The binder covers a largely helical surface of a bacterial anti-sigma regulatory factor, where hydrophobic side chains lie among charged ones. It is a nanobody, numbered sequentially along its chain, as is the target. All structures and effects described here come from computation, not measurement.

Target sequence: MKKRFNPIKDKSSLIIDTLMSSPDMPADETLRFKIRLAVEETVENVVRYAYDGGIGWLEVSTAVDTDGMTLSIELRDAGSPFNPLEREDPDISLSAEERKIGGLGIYLCKQLMDQVEYRYEDGCNILTMTKIIPGK

Starting nanobody: QVQLQESGGGLVQPGGSLRLSCAASGDISSIYFAGWYRQSPGKQRELVATIRSDGRTDHVYSVKGRFTISRENAKNAWYLQMNSLKPEDTGVYYCHAIFWSQYQSWGQGTQVTVSS

In silico complex, binder last:
């Protein structure tokens, strides 16, 4: 599945629900729960920060590999380059809300998903999350 | 490091209630993400409920409306209120936390048995 949202301001819930409605999502509720939490962290990160509160788009896609064992979720935006996988030094002047925005959502995603990767390519931030789906 | 300890498990009839507690050895305001996992017999440890530092809670579908996670910073604890318990809720329940310093801690587990 692949879909672009433009503009994305205030559309986090719509984007998240669209991703979770993908036929590529596993039926297992425990896996879906983990995937939803990871999708929430990453989509909210883009909606709030990719365009500094300005107008912008987010393209989301899902795919399952040829053996049906690996789900991939990709988030693509044209905001300023921002690698959420890089660890930020603590800034003691930041509020708790500001600190949670920095990079800890991605640390959580790394605990919930099997792989989390970032690249910047052709003017786009590209975040890819991978989850292994146990076979029947 | 902050140590976690569960309490409140036990044997209960179907339809009954239990309240699990996770006590931390230190200040839980440093916790980014806290939760409860369960391990049913013959299954992997599975995430059941989570609470974030901003108070947002999430529950797996099978327990929505029956289980409620909450936290009490003044007591360095968080809880899982389990109502309308079913035999399939039987398992070992673990509390888990991810800290702002990017480490995690687990409790040792408490047994919950729902016997028909």
């Amino acid at each position: 599945m692949k879909k672009r949202f433009n503009p994305i301001k205030d559309k986090s819930s719509l984007i998240i629900d669209t991703l979770m409605s993908s036929p590529d999502m596993p039926a297992d509720e425990t896996l879906r729960f983990k995937i939803r939490l990871a999708v929430e962290e990453t989509v909210e990160n883009v909606v709030r920060y990719a365009y500094d509160g300005g107008i912008g788009w987010l393209e989301v896609s899902t795919a399952v590999d040829t053996d049906g064992m690996t789900l991939s979720i990709e988030l693509r935006d044209a905001g300023s380059p921002f690698n959420p996988l890089e660890r930020e030094d603590p800034d003691i002047s930041l509020s708790a809300e500001e600190r949670k925005i920095g990079g800890l959502g991605i640390y959580l995603c790394k605990q919930l998903m099997d792989q989390v990767e970032y690249r910047y390519e052709d003017g786009c931030n590209i975040l890819t999350m991978t989850k292994i789906i146990p076979g029947k | 490091q902050v140590q976690l300890q569960e309490s409140g498990g036990g044997l209960v009839q179907p339809g009954g209630s239990l309240r699990l507690s996770c006590a931390a050895s230190g200040d839980i305001s440093s916790i980014y993400f806290a939760g409860w996992y369960r391990q049913s017999p013959g299954k992997q440890r599975e995430l059941v409920a989570t609470i974030r530092s901003d108070g947002r809670t999430d529950h797996v579908y099978s327990v929505k409306g029956r289980f409620t996670i909450s936290r009490e910073n003044a007591k360095n604890a968080w809880y899982l209120q389990m109502n309308s318990l079913k035999p399939e809720d039987t398992g070992v329940y673990y509390c888990h936390a991810i800290f702002w310093s990017q480490y995690q801690s687990w409790g040792q587990g408490t047994q919950v048995t729902v016997s028909s």

Each trial makes replacements in the parent sequence, the best binder design so far, and is compared with it.

## Trial 1

Problem: Is the Tyr103Ser/Gln104Asn version predicted to be a better binder than the parent sequence?

Solution: Yes, it is predicted to be better, and both replacements are carried forward. In CDR3, the shorter amide at position 104 hydrogen-bonds to target Tyr107 instead of Gln111, while position 103 still only grazes that tyrosine. Binder Ile98 gains packing on target Leu108, which may help, although binder Tyr32, Arg56 and Trp100 lose contacts.

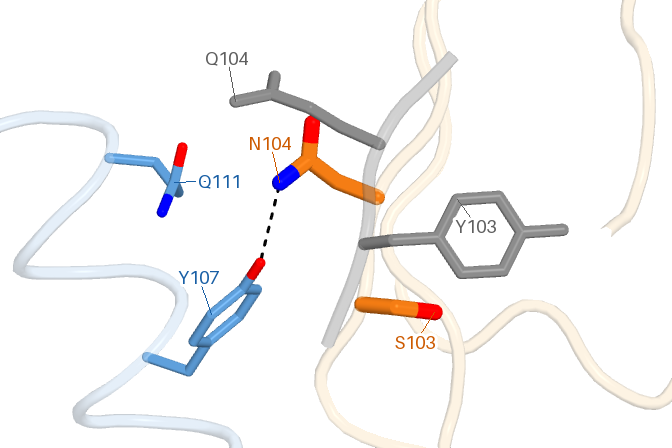
Tyr103Ser/Gln104Asn near target Tyr107 and Gln111, with old side chains gray, new ones orange and target residues blue. Each close-up shows one of several predicted models, with close polar atoms joined by dashes; the text follows the consensus of the predictions, so the two can differ.

## Trial 2

Problem: Say we introduce Arg52Tyr/Gln102Glu. Is a gain, a loss or no real change in binding expected?

Solution: A large loss is expected, with no reliable pose. In the parent, CDR2's Arg52 forms salt bridges with target Glu40 and Glu41, and Gln102 packs against target Arg87, Leu104 and Tyr107. Tyrosine cannot supply arginine's charge, a plausible cause.

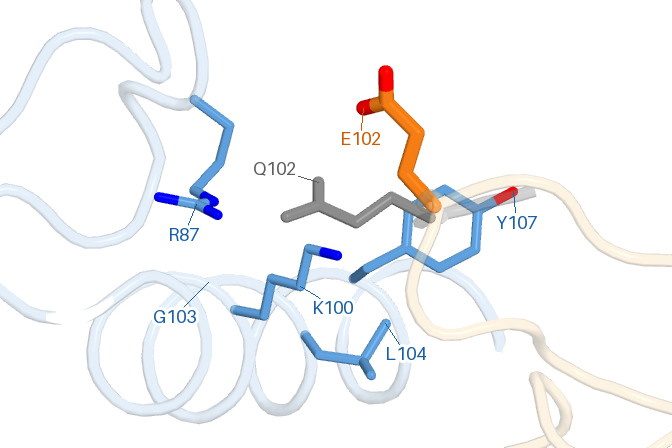
Gln102Glu overlaid on the parent's pose, near target Arg87, Leu104 and Tyr107.

## Trial 3

Problem: Does Phe99Leu/Ser103Asn lose or gain predicted affinity?

Solution: It loses much predicted affinity and has no dependable pose. The original CDR3 residues merely brush target Leu104 and Tyr107, respectively, so contacts do not explain the result.

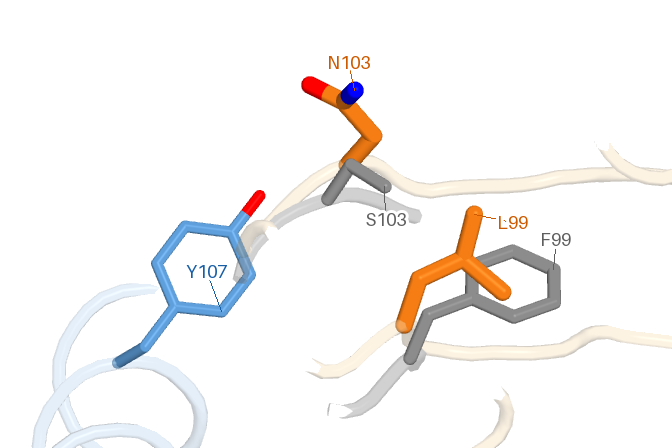
Phe99Leu/Ser103Asn near target Tyr107.

## Trial 4

Problem: Is Asp58Ala/Gln102Arg predicted to bind more strongly?

Solution: No, predicted binding is comparable, so the parent sequence stays. In CDR2, alanine removes a negative charge near target Glu40 and keeps contact with target Phe33, but loses Leu37. Arg102 adds a salt bridge to target Asp89 and backbone hydrogen bonds, yet stops packing on Tyr107. These changes may offset one another.

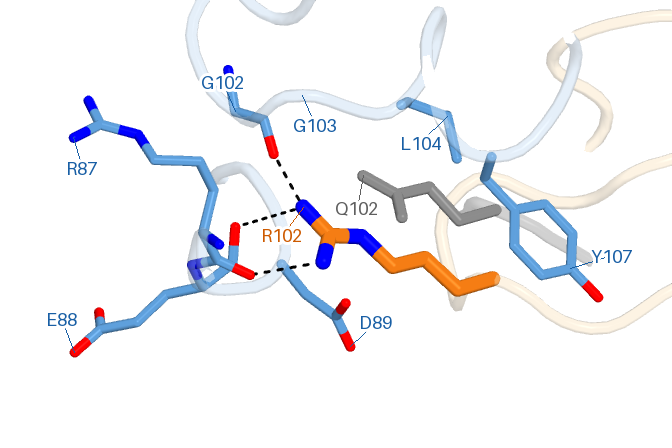
Gln102Arg near target Arg87, Asp89 and Tyr107.

## Trial 5

Problem: Is the Tyr32Met/Thr50Asn version expected to be a better binder?

Solution: No, it is predicted to be far poorer, and its placement is uncertain. CDR1's Tyr32 hydrogen-bonds to target Glu41 and packs on Leu104, a double role methionine is ill suited to. CDR2's Thr50 only skims target Phe33 and Leu37, but either replacement could be responsible.

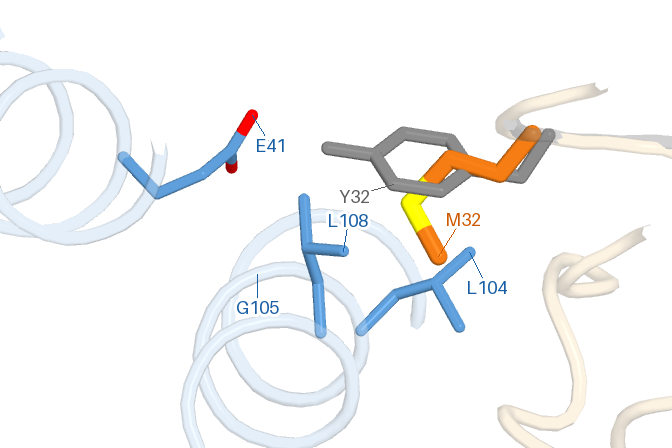
Tyr32Met overlaid on the parent's pose, near target Glu41 and Leu104.

## Trial 6

Problem: Suppose we make Arg56Val/Phe99Met. What happens to modelled binding?

Solution: Modelled binding falls sharply, leaving no trustworthy pose. Valine cannot reproduce the salt bridge from CDR2's Arg56 to target Glu44. However, binder Phe99 is again replaced, and despite its faint contact it may matter, perhaps by shaping CDR3.

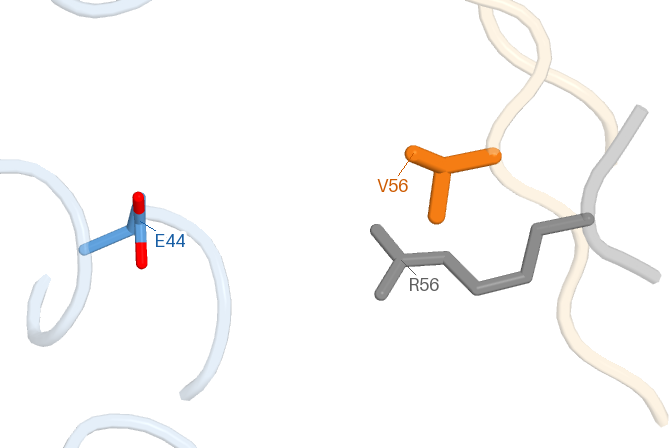
Arg56Val near target Glu44.

## Trial 7

Problem: Is Arg52Ser/Gln102His predicted to gain or lose affinity?

Solution: It is predicted to lose heavily, with no convincing pose. Serine has neither the reach nor the charge to pair with target Glu40 and Glu41. Gln102's packing around target Tyr107 may also be disturbed.

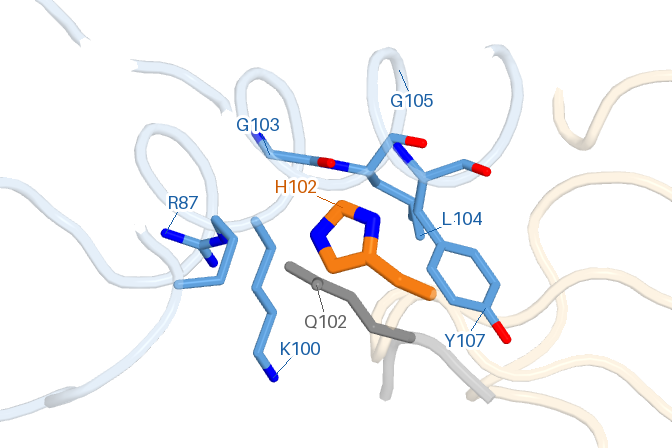
Gln102His overlaid on the parent's pose, near target Arg87, Leu104 and Tyr107.

## Trial 8

Problem: Should we expect Ala34Leu/Trp100Arg to bind more strongly?

Solution: Yes, predicted binding is stronger, and this becomes the parent sequence. Position 34 in CDR1 makes no steady target contact before or after. In CDR3, Arg100 keeps tryptophan's packing on target Leu104 but loses Ile101. Binder Thr50 now packs on target Phe33, while Val60 and Gln102 of the binder each lose a contact. The contacts offer no clear explanation.

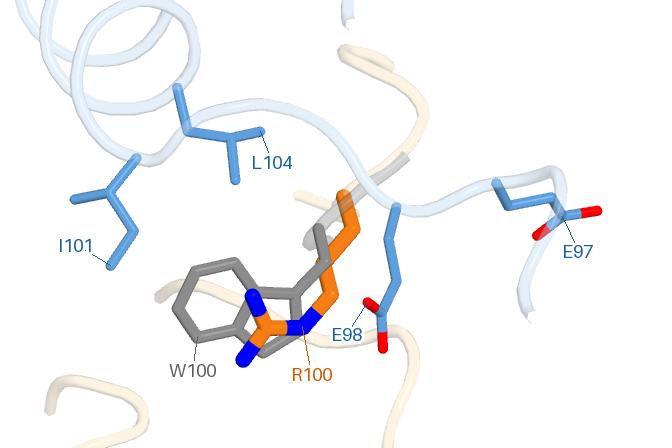
Trp100Arg near target Ile101 and Leu104.

## Trial 9

Problem: Does the Asp58Gly/Gln102Phe version make a better binder in the prediction?

Solution: Yes, it is predicted to be better, and both replacements are kept. Gln102 packs only on target Tyr107, whereas phenylalanine also lies against Lys100, Gly103 and Leu104, preserving the backbone hydrogen bond to Tyr107. Gly58 gives up most of aspartate's packing but removes its charge near target Glu40. Binder Tyr61 gains a backbone hydrogen bond to target Glu29. Broader packing and reduced repulsion may both contribute.

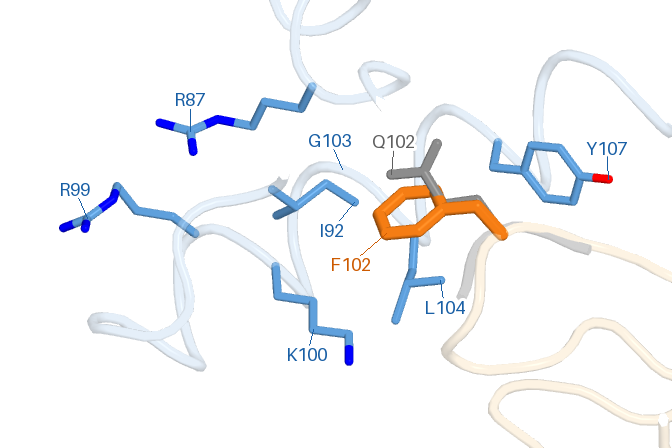
Gln102Phe near target Lys100, Gly103, Leu104 and Tyr107.

## Trial 10

Problem: Say we introduce Phe99Met/Phe102Leu. Does predicted binding rise, fall or hold?

Solution: Predicted binding falls steeply. Leu102 still touches target Leu104 and Tyr107 but loses Lys100, Gly103 and the backbone hydrogen bond, suggesting it covers this patch less well than a ring. Met99, like phenylalanine, hardly meets the target. Binder Arg56 also loses its salt bridge to target Glu44.

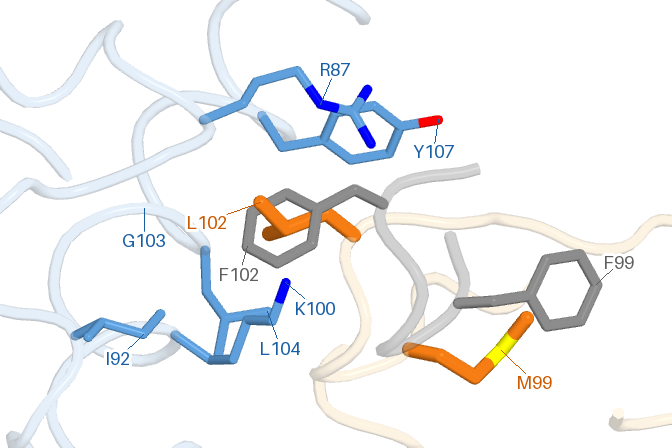
Phe99Met/Phe102Leu near target Lys100, Gly103, Leu104 and Tyr107.

## Trial 11

Problem: Does Arg56Ile/Arg100Asp lose or gain computed affinity?

Solution: Neither: computed affinity is about level, and the parent sequence stands. Ile56 loses the salt bridge to target Glu44, and binder Arg52 loses its bridge to target Glu40. Asp100 trades packing on target Leu104 for a salt bridge with target Lys100, which may compensate. Arg56 therefore seems replaceable, at least in this combination.

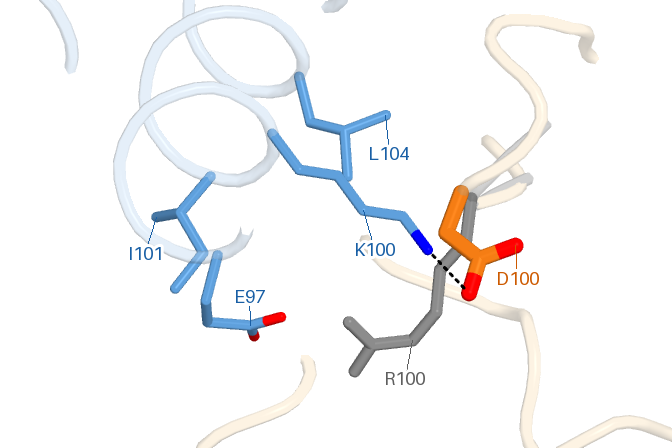
Arg100Asp near target Lys100 and Leu104.

## Trial 12

Problem: Is Arg100Leu/Asn104Asp predicted to bind more strongly?

Solution: No, it is predicted to be comparable and is not adopted. Leu100 exchanges packing on target Leu104 for a backbone hydrogen bond to target Lys100. Asp104, similar in shape to asparagine, keeps the hydrogen bond to target Tyr107, which may explain its acceptance.

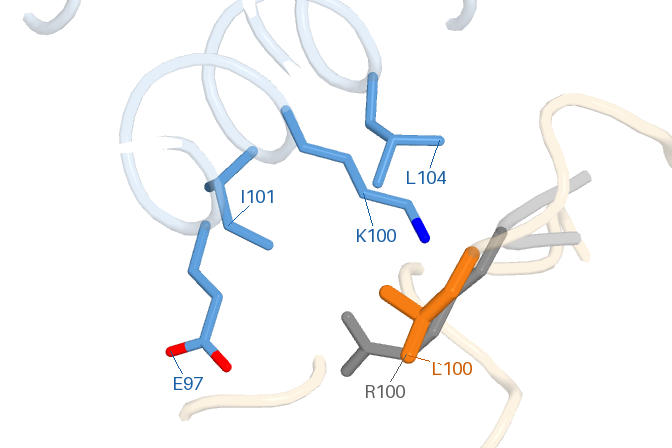
Arg100Leu near target Lys100 and Leu104.

## Trial 13

Problem: Is the Tyr32Phe/Thr50Leu version a better binder as modelled?

Solution: No, it is modelled as far poorer, with no reliable pose. Tyr32 packs on target Leu104 and Gly105, and phenylalanine retains the ring but lacks the hydroxyl for bonding to target Glu41. Leucine might also crowd the spot where Thr50 meets target Phe33.

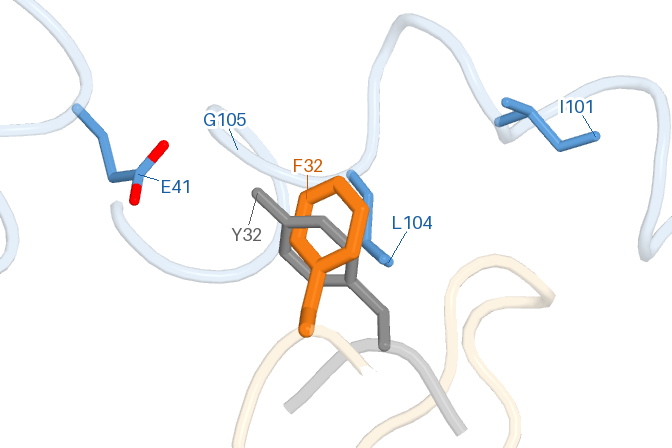
Tyr32Phe near target Glu41, Leu104 and Gly105.

## Trial 14

Problem: Suppose we make Thr50Arg/Gly58Ala. Is a gain, a loss or little change in binding expected?

Solution: A large loss is expected, and the pose is uncertain. In the parent, Thr50 packs on target Phe33 and Gly58 grazes it. Alanine at position 58 was tolerated in trial 4, so suspicion falls on placing a long, charged arginine beside this hydrophobic patch.

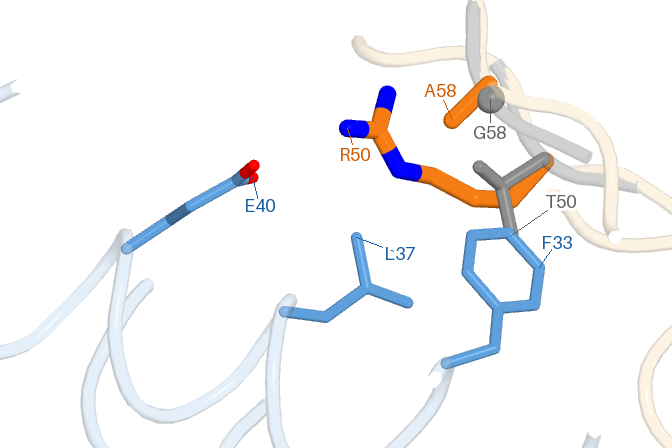
Thr50Arg/Gly58Ala overlaid on the parent's pose, near target Phe33, Leu37 and Glu40.

## Trial 15

Problem: Is Arg52Ile/Gly58Val expected to gain or lose affinity?

Solution: It is expected to lose a great deal, with no dependable pose. Isoleucine offers only hydrocarbon where arginine pairs with target Glu40 and Glu41, a likely mismatch. Valine also adds bulk where glycine skims target Phe33.

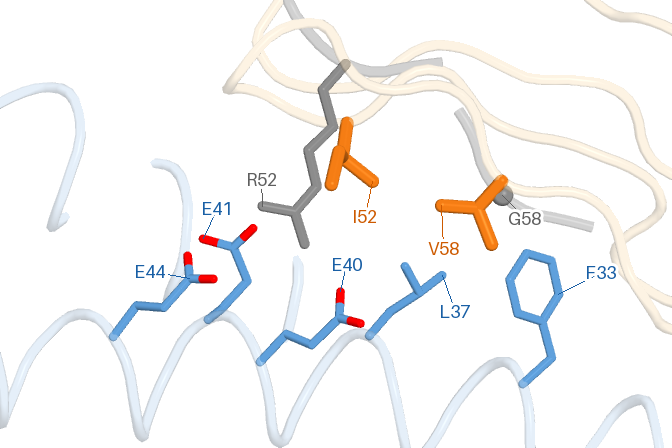
Arg52Ile/Gly58Val overlaid on the parent's pose, near target Phe33, Glu40 and Glu41.

## Trial 16

Problem: Is Phe33Asp/Arg52Asn predicted to bind more strongly?

Solution: No, predicted binding is far weaker, and no convincing pose emerges. The binder's Phe33, in CDR1, packs on target Leu37 and Leu108, poor neighbours for a charged aspartate. Neutral Asn52 cannot form salt bridges with target Glu40 and Glu41. Either loss could be enough.

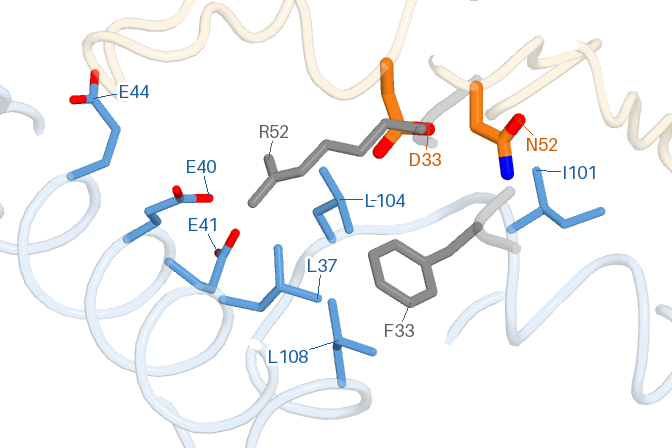
Phe33Asp/Arg52Asn near target Leu37, Glu40, Glu41 and Leu108.

## Trial 17

Problem: Is the Phe99Leu/Phe102Ser version predicted to be a better binder?

Solution: No, it is predicted to be far poorer. Small Ser102 retains only packing on target Tyr107, and Leu99 loses even the faint contact with target Leu104. Binder Ile98 and Asn104 also let go of target Tyr107, suggesting that CDR3 sits less snugly without its two phenylalanines.

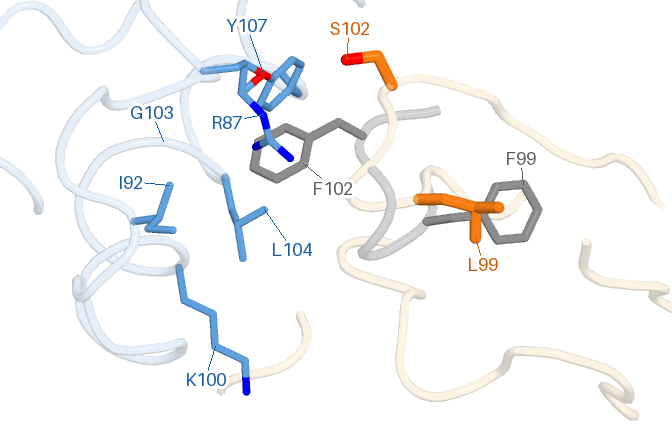
Phe99Leu/Phe102Ser near target Lys100, Gly103, Leu104 and Tyr107.

## What this target wants

The best design comes from trial 9 and carries Ala34Leu/Asp58Gly/Trp100Arg/Gln102Phe/Tyr103Ser/Gln104Asn. It is predicted to bind far better than the starting nanobody, though its modelled interface is only moderately confident.

Final nanobody: QVQLQESGGGLVQPGGSLRLSCAASGDISSIYFLGWYRQSPGKQRELVATIRSDGRTGHVYSVKGRFTISRENAKNAWYLQMNSLKPEDTGVYYCHAIFRSFSNSWGQGTQVTVSS

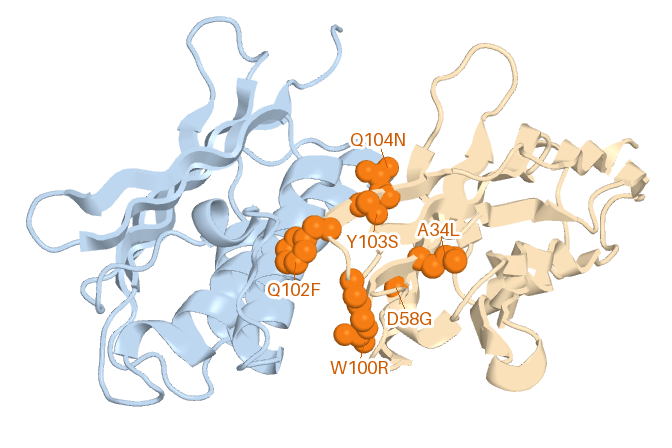
The final complex, with the target pale blue, the binder pale orange and side chains that differ from the start as orange spheres.

Because every trial pairs two replacements, individual roles remain inferences. Facing the target's acidic patch, the predictions favor arginine at binder position 52, pairing with Glu40 and Glu41, and tyrosine at 32, combining a hydrogen bond to Glu41 with hydrophobic packing.

Against the target's hydrophobic surface, they favor phenylalanine at binder position 102, spanning Leu104 and Tyr107, along with the binder's Phe33 and the unvaried Ile98, both reaching target Leu108. Compact residues appear to suit the area around target Phe33: threonine at binder position 50 and glycine at 58. Asparagine or aspartate at 104 can hydrogen-bond to target Tyr107, while position 100 accepts varied chemistry.

The predictions argue against removing the charge at binder position 52, enlarging Thr50, or giving up the binder's Tyr32 or Phe102. They also favor leaving binder Phe99 alone: it scarcely meets the target, yet every variant replacing it is predicted to bind far more weakly.